# Designing a minibinder against Helicobacter YbeY

A phenylalanine on a strand of the Helicobacter endoribonuclease YbeY lies at the heart of this site, with a helix on one side and acidic residues on the other. An 81-residue minibinder starts with its first and fourth helices laid across it.

Target sequence: MSIMPTLDMDKDTFTQVGYLYNLLDKIGHLGLFERDLSCYMLEVLAVDSQNMREINFAHRAKNSTTDVLSFPLDVSEGADSHILAKQMKICLGSVVINYELAQKVAKQRGHSTQDEISLLFIHGFLHILGYDHEVDNGEQRALEQKIIESLGLKESLIVRNTT

Starting binder: MSRRRRDDRRIIRIFRRQFRQAVIRSGHPDAEELLRTKDRAVRRGDPDALERLLEEVFPPDDPPEGARFALRIVPFLRARR

The two are predicted to dock like this:
Amino acid sequence: MSIMPTLDMDKDTFTQVGYLYNLLDKIGHLGLFERDLSCYMLEVLAVDSQNMREINFAHRAKNSTTDVLSFPLDVSEGADSHILAKQMKICLGSVVINYELAQKVAKQRGHSTQDEISLLFIHGFLHILGYDHEVDNGEQRALEQKIIESLGLKESLIVRNTT
Amino acid sequence: MSRRRRDDRRIIRIFRRQFRQAVIRSGHPDAEELLRTKDRAVRRGDPDALERLLEEVFPPDDPPEGARFALRIVPFLRARR
């Protein structure tokens, strides 16, 4: 059994990125994470560029699209015990992926849409866990690299758009 | 259900979680009571009710980032009504 959270996807998202279930399970078996997250859930949404622009505007006041956004939630220690006693899963947050942009970028870079979305998901997932490459000492980027290498995924240069 | 309405509900769910967290993190002594009392308005993203809740909890000139997120989503919700 993986130490990773359960992914929560609606049907439209599952159609686009359902393979992320297997990806997260593989990540959980790498031995890179000590915390057991199996009692949590993580929402994943696949959206098009127009919806992402709207979400990004609401979130960061930027009227532009982007490739991935993460919305972490604070999971207080005491709440974890209470929720587990009620057999409910606490949400770690949401990862929102622009599948339309991922498809275009994958074509431009000559690799699969699945590879591109996998890279975006890893980035967003680490942000959910509290990594932030904009203010850290490169910890998120280093962990991303280690995960990519351990899974045999082709690394692509992903321009992390801050606009 | 149309794609736009599904997308609205997904966005509102994200907003509701983030807004609730921002109110709780404010340290307001009545934060949980205000959220419980206004829970329907928070779930629906009712712009007027949200603005009144923000005025009860935060000073209007320096709300924290989570509250600023909620204020920016109000035009988004009105455009979808």
């Amino acid at each position: 059994m993986s130490i990773m959270p359960t992914l929560d996807m609606d049907k439209d998202t599952f159609t686009q990125v359902g393979y992320l279930y297997n990806l997260l399970d593989k990540i959980g078996h790498l031995g890179l994470f000590e915390r057991d997250l199996s009692c949590y859930m993580l929402e994943v949404l696949a959206v098009d560029s127009q919806n992402m622009r709207e979400i990004n505007f609401a979130h960061r006041a930027k009227n532009s699209t982007t490739d991935v956004l993460s919305f972490p939630l604070d999971v207080s220690e005491g709440a974890d015990s209470h929720i587990l006693a009620k057999q409910m899963k606490i949400c770690l947050g949401s990862v929102v992926i622009n599948y339309e942009l991922a498809q275009k970028v994958a074509k431009q870079r000559g690799h699969s849409t699945q590879d591109e979305i996998s890279l975006l998901f890893i980035h967003g997932f680490l942000h959910i866990l509290g990594y932030d490459h904009e203010v850290d000492n490169g910890e998120q980027r280093a962990l991303e690299q280690k995960i990519i290498e351990s899974l045999g995924l082709k690394e692509s240069l992903i321009v992390r758009n801050t606009t | 259900m149309s794609r736009r309405r599904r997308d609205d509900r997904r966005i509102i769910r994200i907003f509701r979680r983030q807004f609730r967290q921002a109110v709780i993190r404010s340290g307001h002594p009545d934060a949980e009571e205000l959220l419980r009392t206004k829970d329907r308005a928070v779930r629906r993203g009712d712009p007027d009710a949200l603005e009144r809740l923000l005025e009860e909890v935060f000073p209007p000139d320096d709300p924290p980032e989570g509250a600023r997120f909620a204020l920016r989503i109000v035009p988004f919700l009105r455009a979808r009504r």

All structures here are computed, and effects on binding are inferred from those models rather than measured. Every substitution is in the binder, and each trial is compared with the best design so far.

## Trial 1: R5E and D8N

What do R5E and D8N do in the first helix?

Prediction: They are helpful, and both are kept. Neither position steadily touches the target before or after. Binder R25 gains packing against target D74, but the contacts offer no direct explanation.

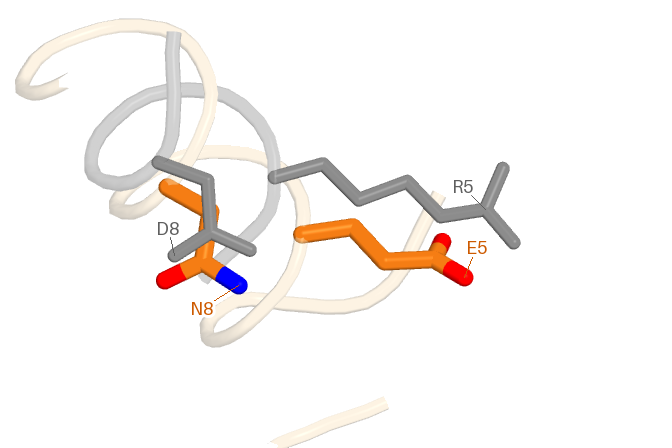
R5E and D8N, with old side chains gray and new ones orange; target residues, blue in these close-ups, are too distant to appear. In every panel, a dashed line is a polar contact in that particular model; the text follows the consensus of the predictions, so the two can differ.

## Trial 2: D7T, F69Y and R80K

How do D7T, F69Y and R80K fare together?

Prediction: The set is helpful and carries forward. Position 7 trades a hydrogen bond to target N51 for glancing contact with V47 and N51. Position 69 still rests on target H59, and position 80 has no steady partner. Binder R10 gains salt bridges to target D8 and E43, though no single substitution can be credited.

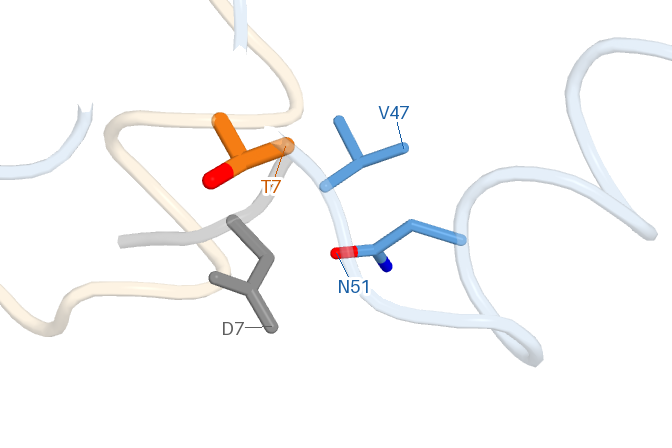
D7T beside target V47 and N51.

## Trial 3: R6I and R10I

What if R6I and R10I replace arginines with isoleucines?

Prediction: The pair is very harmful. Binder R6 loses its salt bridge to target D12, and R10 loses those to D8, D10 and E43. The pose shifts, with I10 settling against target I55. Hydrocarbon side chains probably suit this acidic patch poorly.

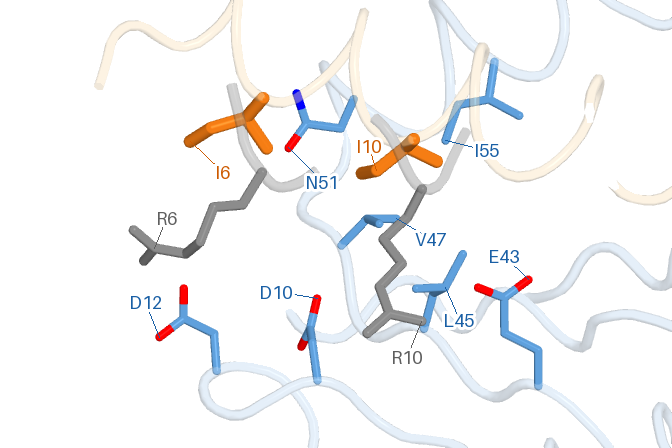
R6I and R10I near target D10, D12, E43 and I55.

## Trial 4: R3N, R10E and R17M

What follows from R3N, R10E and R17M?

Prediction: Together they are harmful. In a shifted pose, binder N3 leaves target D12, and E10 puts negative charge near target D10, where arginine formed a salt bridge. Binder M17 lies against target M41, E43 and C91 but cannot keep the salt bridge to E43. Poorer charge pairing is a likely cause.

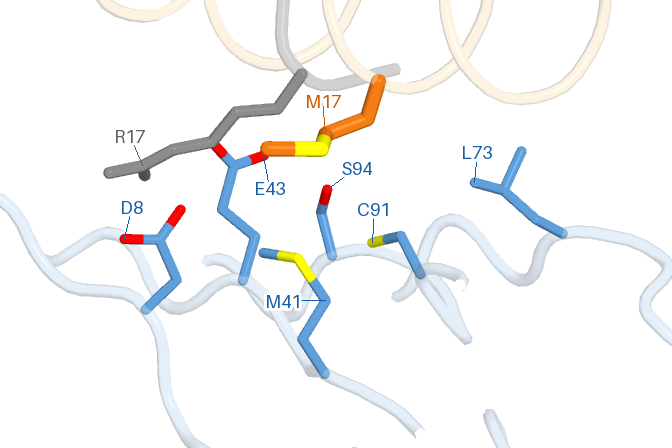
R17M near target M41, E43 and C91, with the old binder laid onto the new pose.

## Trial 5: R13L and F76V

How does the binder respond to R13L with F76V?

Prediction: The effect is strongly harmful. Binder R13 forms salt bridges with target D8 and E43, whereas leucine only grazes E43. Valine loses the hold of binder F76 on target E54, I55 and A58, and the pose moves. Either loss could be responsible.

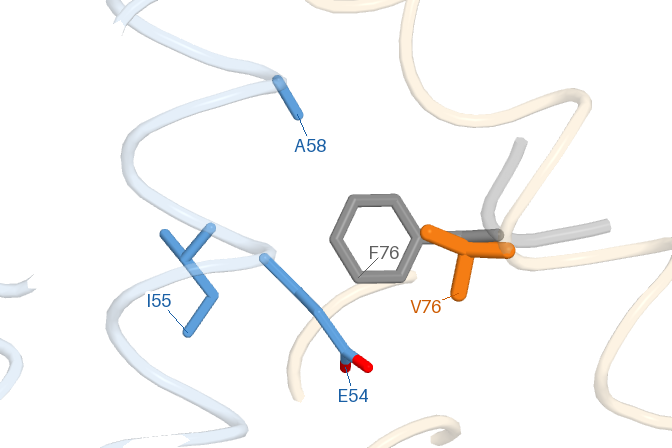
F76V opposite target E54, I55 and A58.

## Trial 6: I11A

What happens when I11A shortens a first-helix side chain?

Prediction: This is very harmful. Binder I11 nestles against target I55, and with alanine no reliable pose emerges. A methyl group is probably too small to maintain that hydrophobic contact.

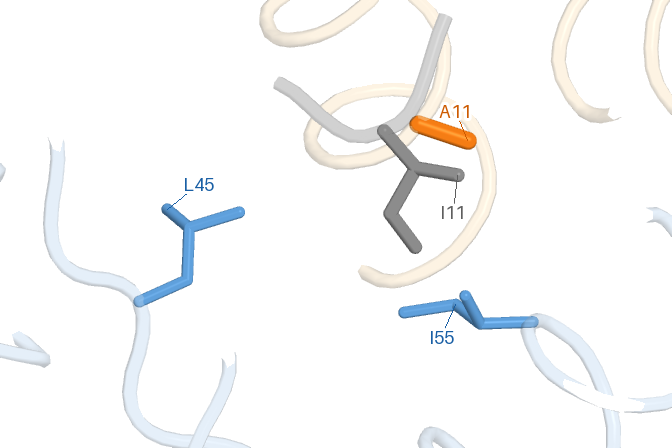
I11A near target L45 and I55.

## Trial 7: R3Y and F76Y

What comes of introducing tyrosines through R3Y and F76Y?

Prediction: The pair is harmless but brings no gain, so it is left out. Binder Y3 leans on target D12 as arginine does. Binder Y76 keeps contact with target E54, though not I55 or A58; retaining the ring may be enough.

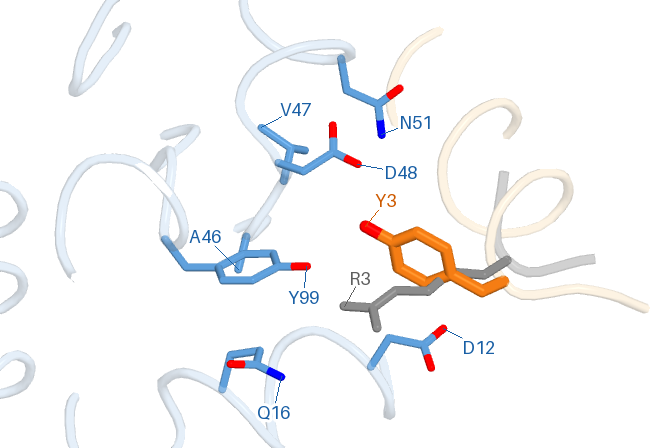
R3Y near target D12, Q16 and D48.

## Trial 8: F15S

What does F15S do to the interface?

Prediction: It is severely harmful. The ring of binder F15 sits against target A58, H59 and the central phenylalanine, F71. With small, polar serine the complex has no dependable pose, suggesting that the ring anchors the helix.

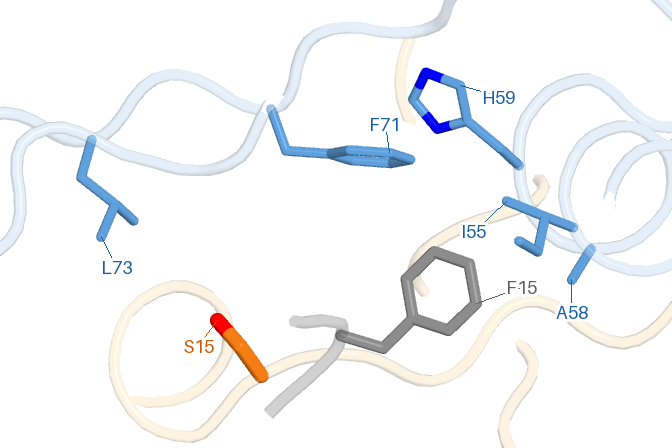
F15S near target A58, H59 and F71, with the variant laid onto the earlier pose.

## Trial 9: R10Q and R72H

How do R10Q and R72H affect binding?

Prediction: The combination is harmful. Binder Q10 still touches target L45 but, being neutral, forms no salt bridges with D8, D10 or E43. Binder H72 keeps contact with target A58 while losing the arginine's hydrogen bonds to the A58 and H59 backbone. This trial cannot separate the two effects.

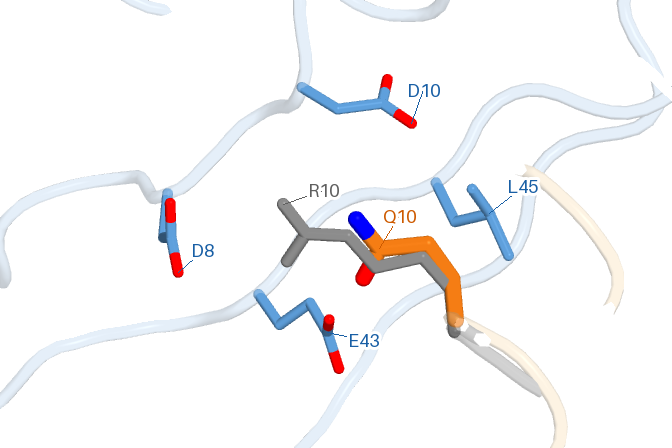
R10Q among target D8, D10, E43 and L45.

## Trial 10: R72F

What about R72F on its own?

Prediction: It is neutral and is not adopted. Phenylalanine exchanges those backbone hydrogen bonds for packing against target F57 and A58. The bonds therefore seem replaceable, hinting that R10Q contributes to the previous trial's loss.

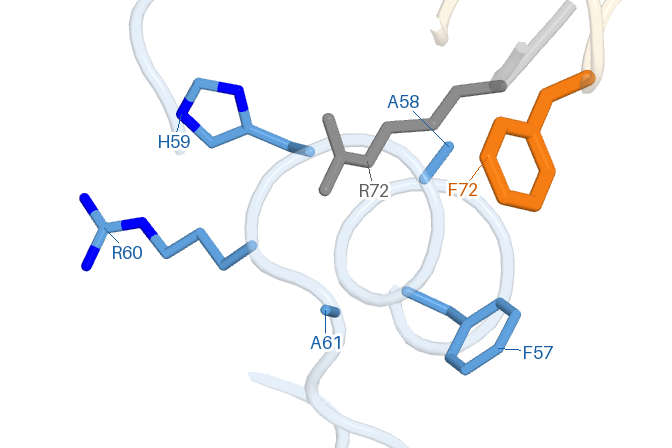
R72F beside target F57, A58 and H59.

## Trial 11: Y69L

What does Y69L change in the fourth helix?

Prediction: It is harmless, with no advantage, so tyrosine stays. Leucine rests on target H59 just as tyrosine does, suggesting that this contact needs no aromatic ring.

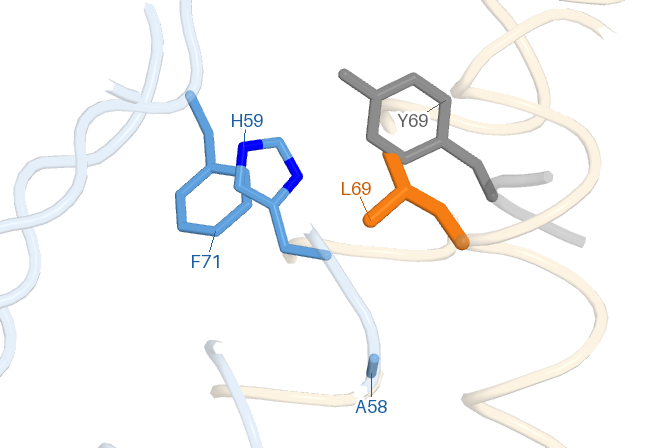
Y69L near target A58, H59 and F71.

## Trial 12: I14L

Does it matter when I14L moves a side-chain branch?

Prediction: The swap is neutral, and isoleucine remains. Both residues fit against target F71 and S94, so this spot appears to accept either hydrophobic shape.

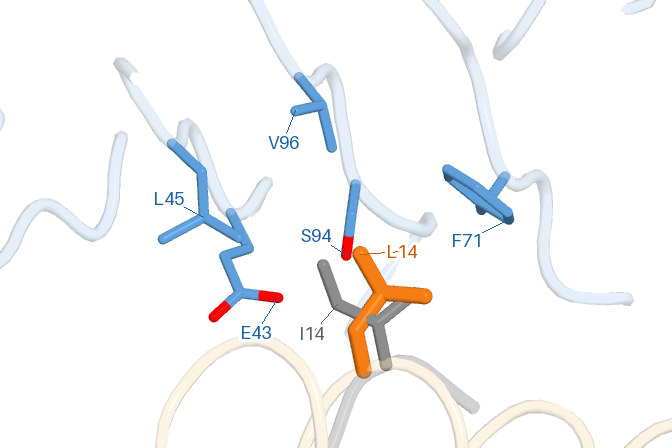
I14L facing target F71 and S94.

## Trial 13: A67R

What is the effect of A67R in the fourth helix?

Prediction: It is helpful and joins the best design so far. Neither residue steadily touches the target. Elsewhere, binder F15 gains contact with target I55 and binder Y69 hydrogen-bonds to target H59, while some other contacts lapse. Any benefit appears indirect.

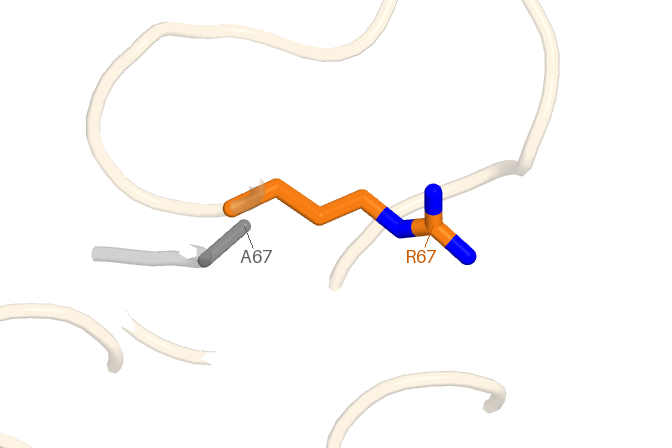
A67R, with no target residue near enough to draw.

## Trial 14: R3N, I11M and R72D

How does the design take R3N, I11M and R72D?

Prediction: They are very harmful, leaving no trustworthy pose. The replaced residues meet target D12 (binder R3), I55 (binder I11) and the A58 and H59 backbone (binder R72). Methionine may fit poorly, or aspartate may repel backbone oxygens, but the blame cannot be divided.

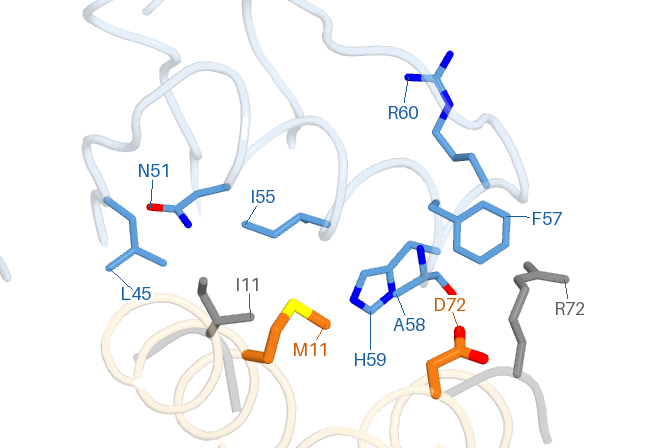
R72D and I11M near target I55, A58 and H59.

## Trial 15: R13L and F76L

What results from pairing R13L with F76L?

Prediction: Much harm follows. The pose shifts and neither leucine keeps a steady contact, sacrificing the salt bridges to target D8 and E43 and the packing on E54, I55 and A58. Since trial 5 also includes R13L, the importance of position 76 alone stays uncertain.

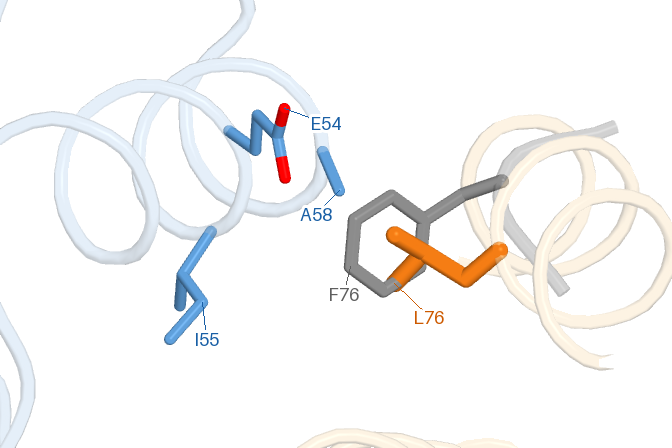
F76L opposite target E54, I55 and A58.

## Trial 16: I11A and R13H

What happens when I11A is combined with R13H?

Prediction: This is highly harmful, and no reliable pose is found. Alanine removes bulk facing target I55, and mostly neutral histidine replaces the arginine paired with target D8 and E43. I11A is already very damaging alone, so little is learned about R13H.

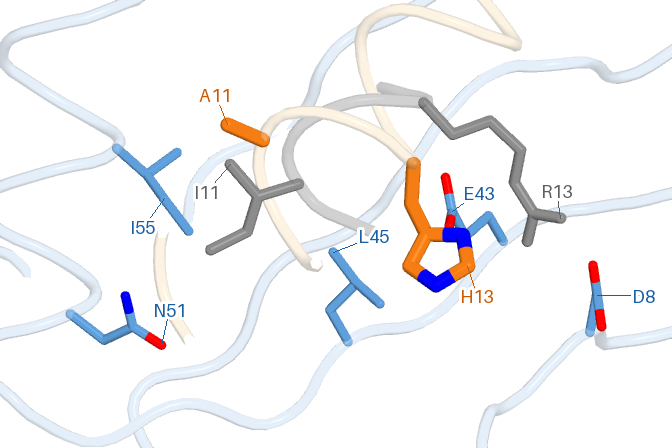
I11A and R13H near target D8, E43 and I55.

## Trial 17: F15Y

What does the hydroxyl added by F15Y do?

Prediction: It is strongly harmful. Binder F15 fits among target I55, A58, H59 and F71, whereas tyrosine only brushes I55 and A58 in a displaced pose. Taken with F15S, this suggests a snug hydrophobic pocket that needs filling but has no place for a hydroxyl.

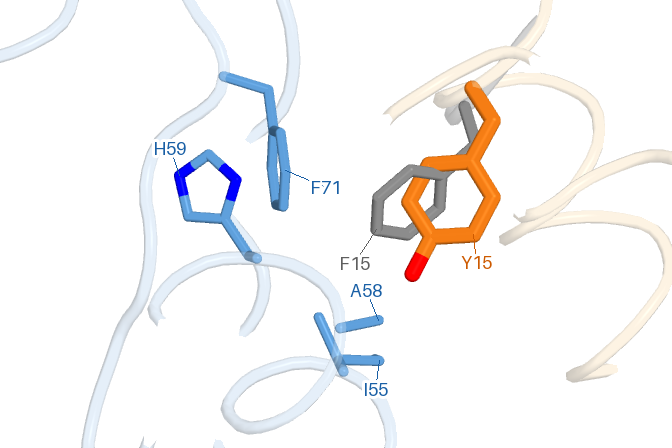
F15Y among target I55, A58, H59 and F71.

## Trial 18: P75T

How does P75T play out in the fourth helix?

Prediction: The substitution is helpful and is retained. Position 75 has no steady target contact either way. Binder R3 gains a hydrogen bond to target Q16 and binder I11 reaches target N51, while binder F76 leaves target I55. Removing proline may regularize the helix, though the contacts cannot establish that.

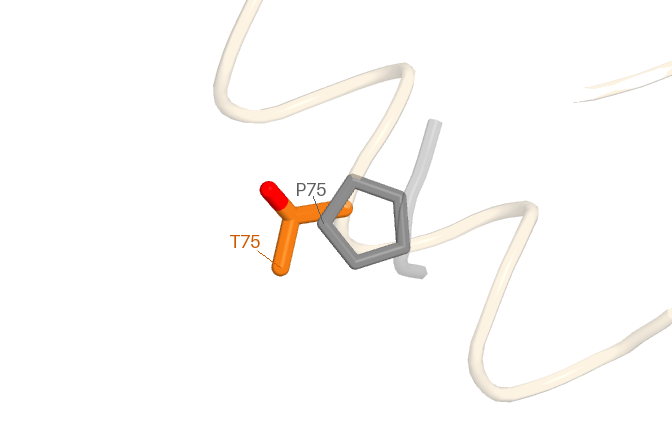
P75T, with no target residue within drawing range.

## The resulting design

The best design overall comes from trial 18 and carries R5E, D7T, D8N, A67R, F69Y, P75T and R80K. It is predicted to bind far better than the start, with a confidently modelled interface.

Final binder: MSRRERTNRRIIRIFRRQFRQAVIRSGHPDAEELLRTKDRAVRRGDPDALERLLEEVFPPDDPPEGRRYALRIVTFLRAKR

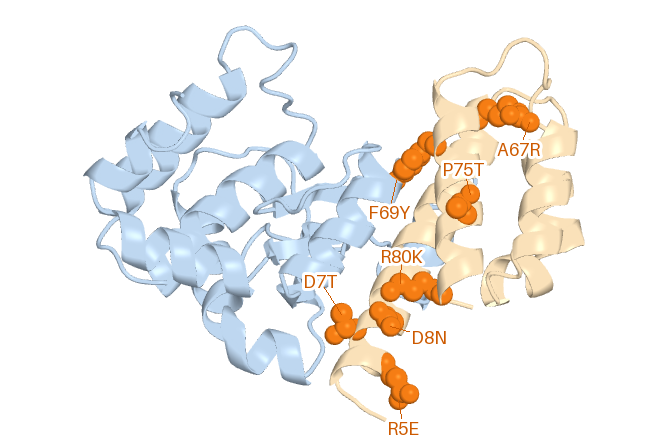
The final complex, with the target pale blue, the binder pale orange and substituted side chains as orange spheres.

## What does this target want from a binder?

The predictions favor a hydrophobic center: phenylalanine at binder position 15 against target I55, A58, H59 and F71, isoleucine at 11 against I55, and isoleucine or leucine at 14 against F71 and S94. Avoid alanine at 11 and serine or tyrosine at 15.

Around that center they favor positive charge, with binder R6, R10, R13 and R17 meeting target D12, D8, D10 and E43. Every trial replacing any of these is predicted to be harmful, although none isolates one arginine. In the final model, binder Q18 and Q21 also hydrogen-bond to the target backbone around P72, while binder R25 and K80 pair with target D74 and E54.

On the fourth helix, an aromatic ring at 76 is the safer choice, while 69 tolerates leucine and 72 phenylalanine. Positions without direct contact also deserve attention, since A67R and P75T are each predicted to be helpful.